Scientist: The target is ADP-ribose 1''-phosphate phosphatase from Dikarya: MIKYIKGDLFTHTPSSRSAISIFAHACNCRGSWGGGIATVFYRKFPSAYKIYADYCSTHADDPSKLLGTTLLIPSSSSDPGNENGQKIVYVACLFTSDFYGKKKLTPGDIAANTDLSMKDLDTQLESLKEEKEIESTDQGEVVVNMPKINAGLFAVPWEITEDVLNKFNNLHINVYVVD

The starting minibinder is: MKAIEKLLKKLGLTPEQQQEVLDAFFISVKYDRGEKASVSSLSDLNPDEISRLQKAILAYYARQQNKKLLRRLR

The predicted pose of the binder on its target:
């Protein structure tokens, strides 16, 4: 289920503040959050950025091994995006494209990587739900909050990504849209 | 088609993994072909797309092996 919310993703608050909120965004494999909404993720969750960047650096010899996978990062309670520890945010880094690869990825390639990375996220959330309280709907769908991923610097028309996301019936996906 | 089945068997991918890589590849072909494309089985693929799928399966396998390695290093 995809729900469109007019507003700022980083203000999202679950009804139970003890529950983990999932904030997802599309990431390159090179450890850079220097453009688009990624700069806001950098400012709000610097601890998550450090983990993401270190992770990418361990794969510097072949960054393409990250494509189609997801790194799920518990952010520090002291990160600004957790509002003085009043929220618990895990940042999901969806590796959908590689800016610096030998071959430019097509929208179809990025869509395929989105499908694979979302499946990886779904599997990780199933495991995490057995151990921790995660923001979920009354129907038991895990809530994932995201911007219109891939539509910025990766230049994929949103409709392509939306078609992919509609396949994940176990998830409640909040897509935040700014005016 | 026989090359794809032989490769999947050789790599030992589970049925779930096989479906996962095939579904993702069909998504890429759908958008490469445009709005009219309906791709849901191996028989829908042309020879060039079969060659691309072989490469996609090998890349998928490498990513799965990398994920296993990272779990063991924890």
């Amino acid at each position: 289920m995809i729900k469109y919310i007019k507003g700022d993703l980083f203000t999202h608050t679950p009804s139970s503040r003890s529950a983990i909120s999932i904030f997802a965004h599309a990431c390159n494999c090179r450890g850079s959050w220097g453009g688009g909404i990624a700069t806001v993720f950098y400012r709000k969750f610097p601890s998550a950025y450090k983990i993401y960047a270190d992770y990418c650096s361990t794969h510097a010899d072949d960054p393409s091994k990250l494509l189609g996978t997801t790194l799920l990062i518990p952010s520090s309670s002291s990160d600004p995006g957790n509002e003085n520890g009043q929220k618990i945010v895990y940042v999901a880094c969806l590796f959908t494209s590689d800016f610096y690869g030998k071959k430019k990825l097509t929208p179809g390639d990025i869509a395929a990587n989105t499908d694979l990375s979302m499946k990886d996220l779904d599997t990780q959330l199933e495991s995490l739900k057995e151990e921790k309280e995660i923001e979920s709907t009354d129907q038991g769908e895990v809530v994932v909050n995201m911007p219109k991923i891939n539509a910025g610097l990766f230049a994929v028309p949103w409709e392509i990504t939306e078609d992919v996301l509609n396949k994940f019936n176990n998830l409640h996906i909040n897509v935040y849209v700014v005016d | 088609m026989k090359a794809i089945e032989k490769l999947l068997k050789k790599l030992g991918l589970t049925p779930e993994q096989q479906q996962e890589v095939l579904d993702a590849f069909f998504i890429s072909v759908k958008y490469d072909r445009g709005e009219k494309a309906s791709v849901s089985s191996l028989s829908d693929l042309n020879p060039d797309e079969i060659s691309r799928l072989q490469k996609a399966i090998l890349a998928y396998y490498a990513r799965q092996q990398n994920k296993k390695l990272l779990r063991r290093l924890r």

Colleague: All structures and outcomes here are computed predictions, with no binding measurements behind them.

Scientist: How does the binder fare with E20->N + A24->S + I27->V + N66->V?

Colleague: It scores far below the start. Originally, E20 rests against the target's L116 and K119, A24 against A112 and L116, and I27 against A111 and D115, while N66 hydrogen-bonds to H59. This candidate cannot be placed reliably, and no single substitution can be blamed.

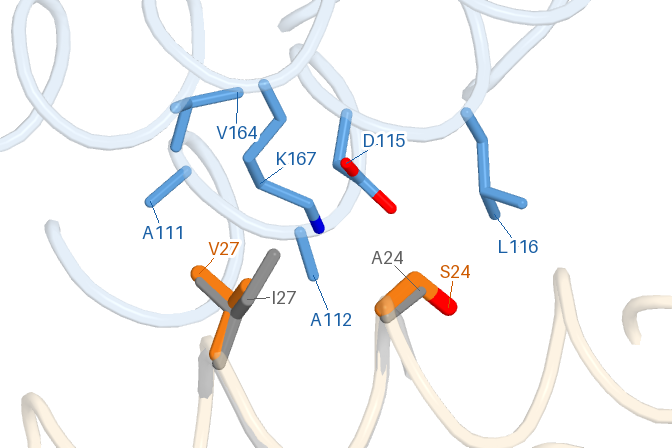
Binder substitutions I27->V and A24->S near target A111, A112, D115 and L116, with old side chains gray, new ones orange and target residues blue. Throughout, dashed lines are the polar contacts of just the one model drawn; the discussion ignores those that don't recur across predictions.

Scientist: What about N66->M alone?

Colleague: That is predicted to be harmful. Methionine gives up the hydrogen bond to target H59 and finds no lasting contact, suggesting that this spot suits a polar amide.

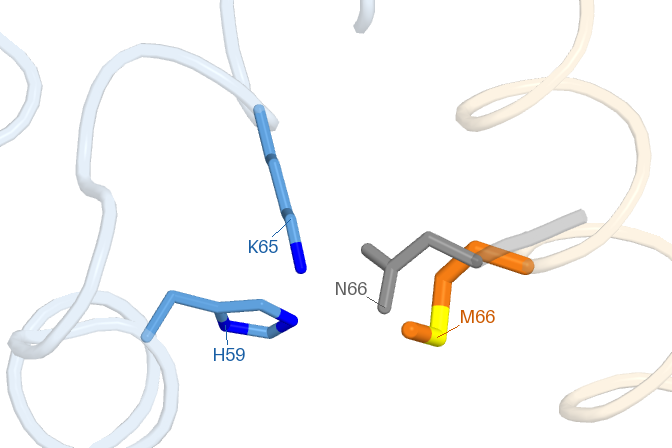
N66->M beside target H59 and K65.

Scientist: And I27->M + S28->F + D32->N + R63->K?

Colleague: The modelled interface deteriorates sharply. M27 leaves target A111 for V164 and K167, and K63 loses arginine's hydrogen bond to the target's S64 backbone and its packing against L67. New contacts do not compensate, although F28 reaches target D109, N32 hydrogen-bonds to T106 and the G108 backbone, and binder K30 pairs with D163.

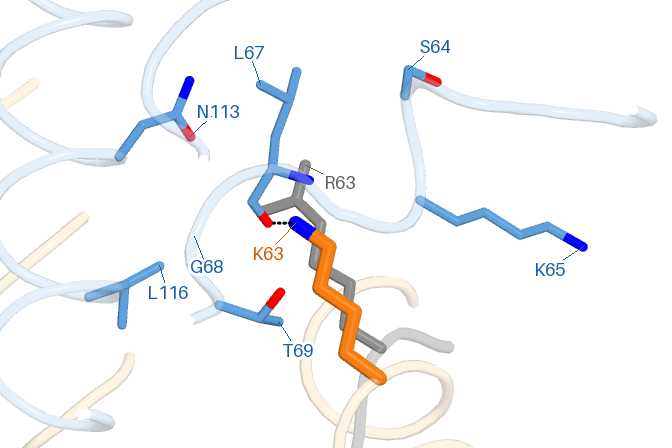
R63->K among target S64, K65, L67 and T69.

Scientist: What does E20->D + A24->I + I27->R + R63->S do?

Colleague: It is predicted to impair binding severely, and no dependable arrangement emerges. Larger side chains at binder positions 24 and 27 may crowd the target helix, and serine is probably too short for R63's backbone hydrogen bonds, but these effects cannot be separated.

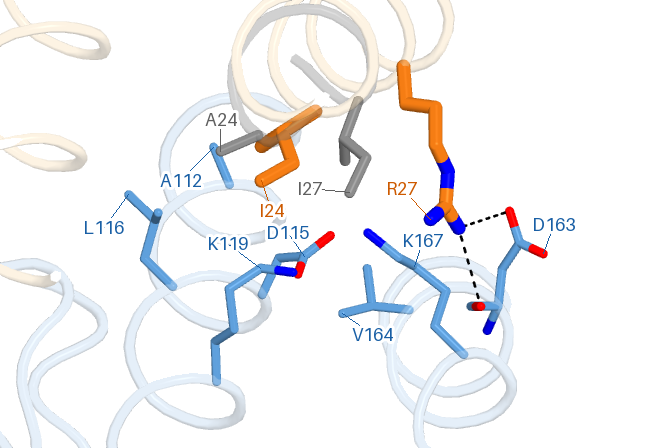
I27->R and A24->I facing target A112, D115, L116 and V164.

Scientist: How about S28->K?

Colleague: The modelled interface improves, making this the running best. Serine only sits against target G108. Lysine keeps that contact and extends to D109, forming a salt bridge that plausibly explains the gain.

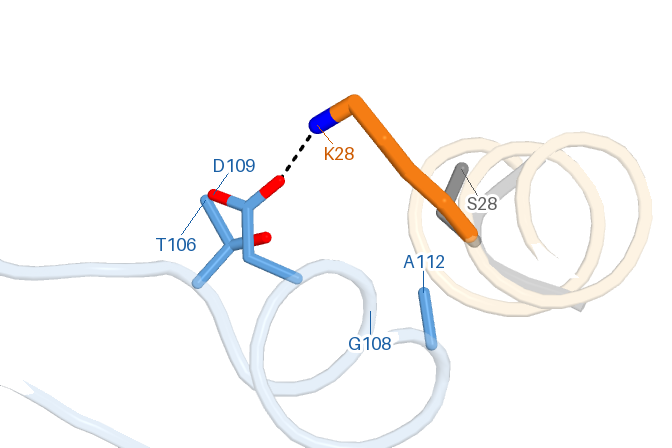
S28->K near target G108 and D109.

Scientist: From there, what happens with K28->R?

Colleague: It scores below lysine. Arginine touches the same target residues, G108 and D109, and keeps the salt bridge, so the contacts don't explain the drop. Positive charge alone seems insufficient.

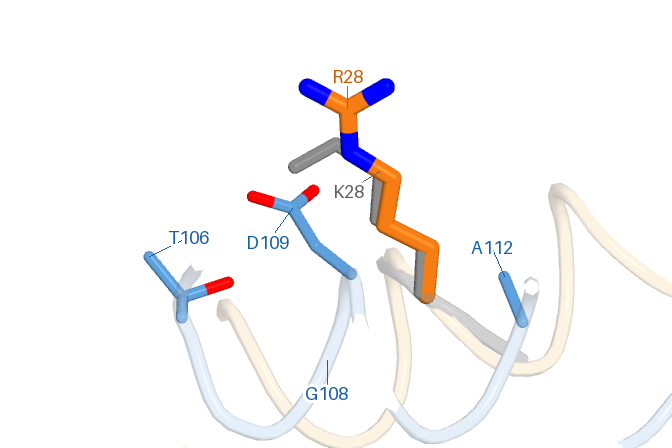
K28->R alongside target G108 and D109.

Scientist: And K28->Q?

Colleague: This is predicted to impair binding, so K28 stays. Glutamine preserves the packing but replaces the salt bridge to target D109 with a hydrogen bond, presumably a weaker attraction. Binder I27 gains contact with target K167, and binder D32 no longer sits near D109's like charge, yet neither makes up the difference.

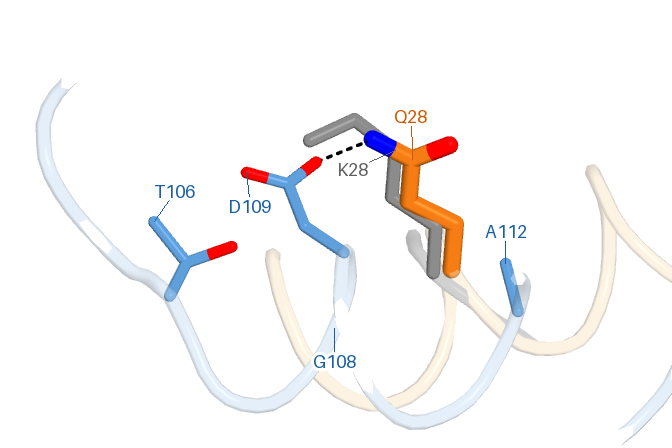
K28->Q with target G108 and D109.

Scientist: What comes of L8->F + E20->N + Q64->E + L70->I?

Colleague: The combination is predicted to be helpful, and all four enter the running best. N20 hydrogen-bonds to target K119, where glutamate only made packing contact. I70 keeps target Y55 but lets go of H59, while binder positions 8 and 64 have no consistent partner before or after.

Elsewhere, binder R71 gains a salt bridge to target D120 and a hydrogen bond to the T70 backbone. Binder K67 settles against D120, though R63 loses its hydrogen bond to the target's L67 backbone. The new polar contacts may drive the gain, but no substitution can be credited alone.

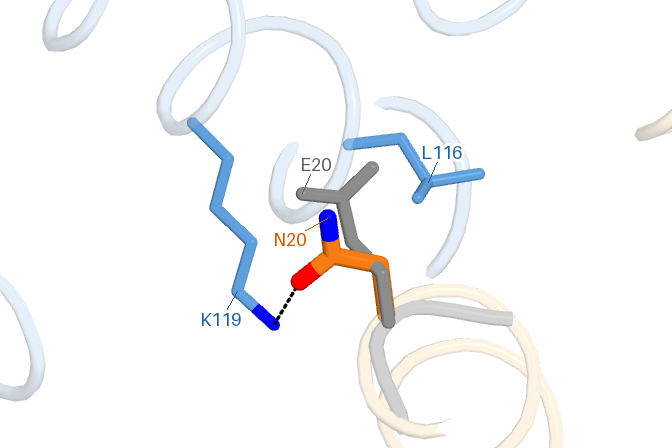
E20->N next to target L116 and K119.

Scientist: How does D23->N + Y60->F + R63->F + R71->H compare?

Colleague: It scores far below the running best. The binder shifts, losing the salt bridges from D23 to target K119 and from R71 to target D120. F60 only grazes target L116, and F63 lies against T69, unable to supply arginine's hydrogen bond to S64. The hydrogen bonds from binder N20 and N66 also disappear, so the cost probably reflects a broad loss of polar contacts.

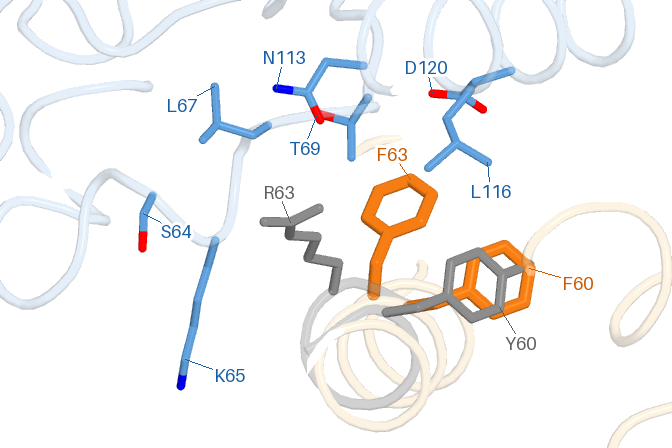
R63->F and Y60->F amid target S64, L67, T69 and L116.

Scientist: What about N20->H + Y31->F + R63->Y + K67->R?

Colleague: That is predicted to be very harmful, leaving the binder's placement uncertain. In the running best, Y31 lies against target A111 and I160 and hydrogen-bonds to D163, and phenylalanine lacks the hydroxyl for that bond. The other substitutions alter the partners of target K119, S64 and D120, so the cause is unresolved.

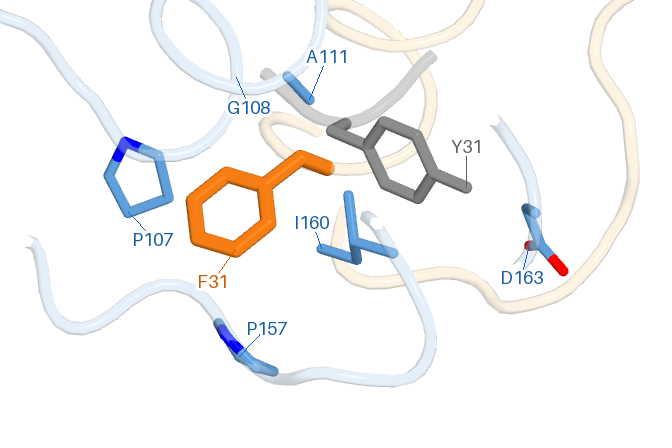
Y31->F near target A111, I160 and D163.

Scientist: And K10->E + D23->E + S43->A + R74->Q?

Colleague: This candidate scores about level with the running best and is not kept. E23 retains the salt bridge to target K119 and adds one to K167, but approaches the negative D115, perhaps cancelling the benefit. Binder positions 10 and 43 remain without regular contacts, and Q74 loses only a faint touch on target L71.

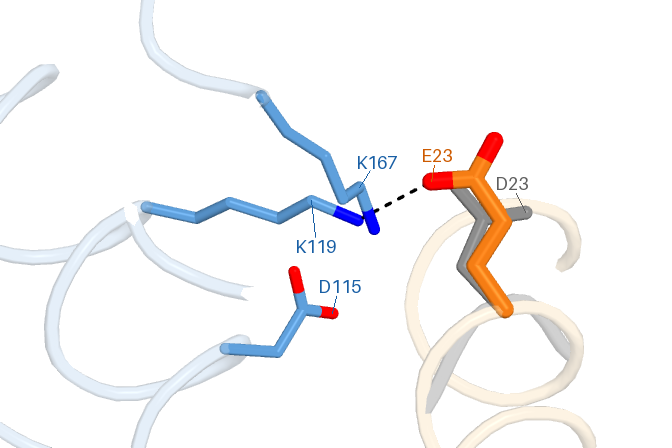
D23->E among target D115, K119 and K167.

Scientist: What follows from D23->N + A24->L + K28->A + R74->E?

Colleague: The modelled interface deteriorates badly, with no trustworthy binding position. The charges that paired with target K119 and D109 are gone, and leucine may be too large for alanine's place against target A112 and L116.

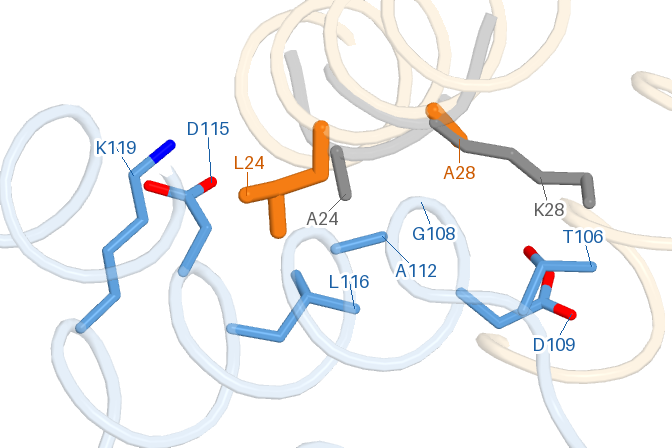
A24->L and K28->A, overlaid on the earlier design's pose, near target D109, A112 and L116.

Scientist: How about D23->E + K30->A + Y31->R + R71->N?

Colleague: It is predicted to impair binding greatly, and the complex is too uncertain to read contacts from. D23->E is tolerated in another combination, and binder K30 hardly reaches target D163. Suspicion therefore falls on losing Y31's aromatic packing or R71's links to target T70 and D120, though neither is isolated.

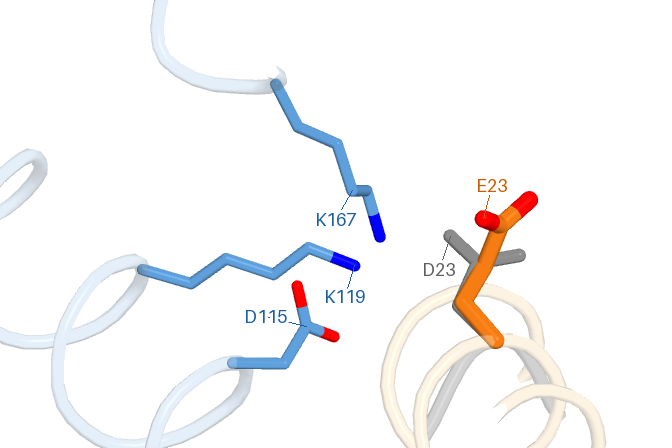
D23->E, overlaid on the earlier design's pose, beside target D115, K119 and K167.

Scientist: What does A3->P do?

Colleague: It is predicted to be harmless but no help, so A3 stays. Neither residue engages the target from this spot at the start of the binder's first helix, where proline is generally easier to accommodate than mid-helix.

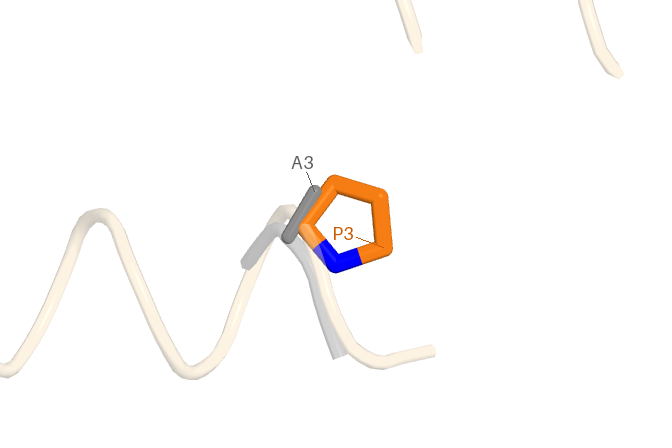
A3->P, with no target residue near enough to draw.

Scientist: And D23->S + K30->R + Y60->L + R74->Y?

Colleague: This scores below the running best. S23 loses the salt bridge to target K119, L60 scarcely meets L116, and R30 has no stable partner. Binder N20 loses its hydrogen bond, and R63 switches from the target's S64 backbone to that of L67. Y74 does nestle against target L72, Y90 and L128 and hydrogen-bond to Q124, but apparently that cannot offset the losses.

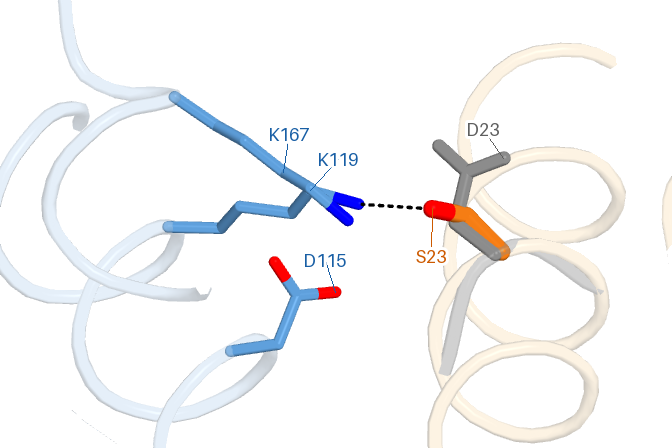
D23->S facing target D115, K119 and K167.

Scientist: What about K67->F?

Colleague: The modelled interface deteriorates. Lysine lies against target T69 and forms a salt bridge with D120, whereas phenylalanine puts a nonpolar ring against that carboxylate. Binder R63 and R71 also lose their hydrogen bonds to the target backbone.

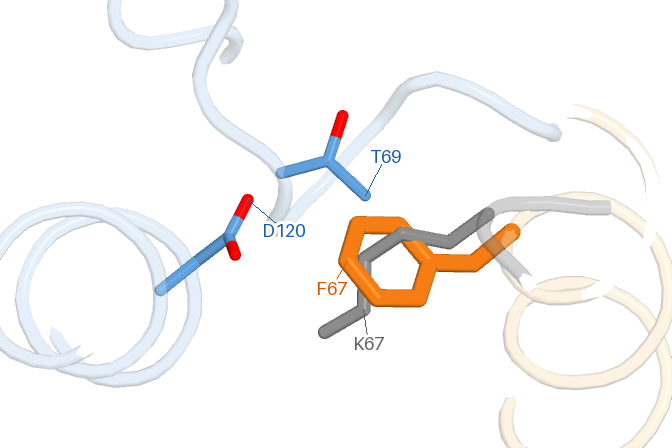
K67->F beside target T69 and D120.

Scientist: And K67->T?

Colleague: That is predicted to be harmless, with no gain, and K67 is retained. Threonine also lacks the salt bridge and merely brushes target T69, while binder R63 regains its hydrogen bond to the L67 backbone. Phenylalanine's penalty therefore more likely comes from its bulk and disturbed neighbours than from the missing charge.

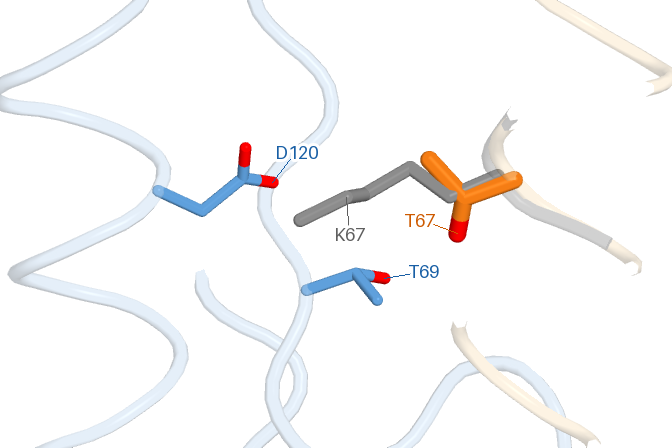
K67->T near target T69 and D120.

Scientist: How does A24->M fare?

Colleague: It is predicted to be harmful. Methionine meets the same target residues as alanine, A112 and L116, so the contacts give no clear reason. There may simply be little room between the helices.

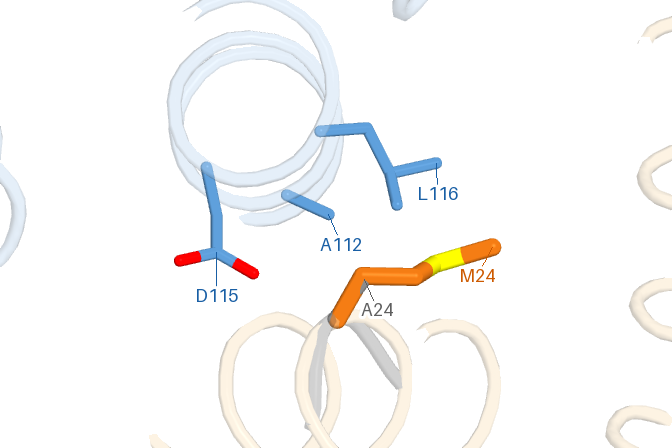
A24->M against target A112, D115 and L116.

Scientist: Which design is best overall?

Colleague: The one carrying L8->F + E20->N + S28->K + Q64->E + L70->I. It scores far above the start and has a confidently predicted interface.

Its sequence is: MKAIEKLFKKLGLTPEQQQNVLDAFFIKVKYDRGEKASVSSLSDLNPDEISRLQKAILAYYAREQNKKLIRRLR

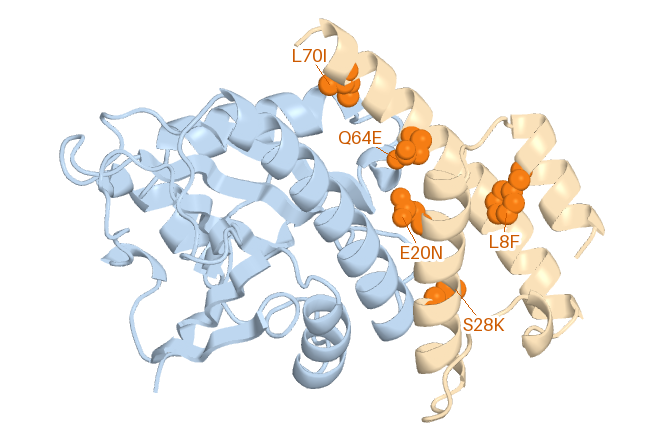
The whole final complex, with the target pale blue, the binder pale orange and side chains that differ from the start as orange spheres.

Scientist: So what does this target want from a binder?

Colleague: The predictions favor two helices combining close packing with well-placed polar groups. On the binder's second helix, the clearest preference is lysine at 28, opposite target D109, ahead of serine, arginine or glutamine. A small alanine at 24 suits target A112 and L116. Combined substitutions suggest, less firmly, an amide at 20 and an acid at 23 for target K119, isoleucine at 27 against A111, D115 and V164, and tyrosine at 31 for I160 and D163.

On the third helix, the favored design places N66 at target H59, Y60 on L116 and I70 on Y55. Arginines at 63 and 71 reach the target backbone, with R71 also pairing with D120. Binder position 67 accepts lysine or threonine.

The predictions argue against bulk at binder position 24, methionine at 66 and phenylalanine at 67, and against removing several polar contacts together. Every candidate replacing R63 also scores far lower, though always alongside other substitutions.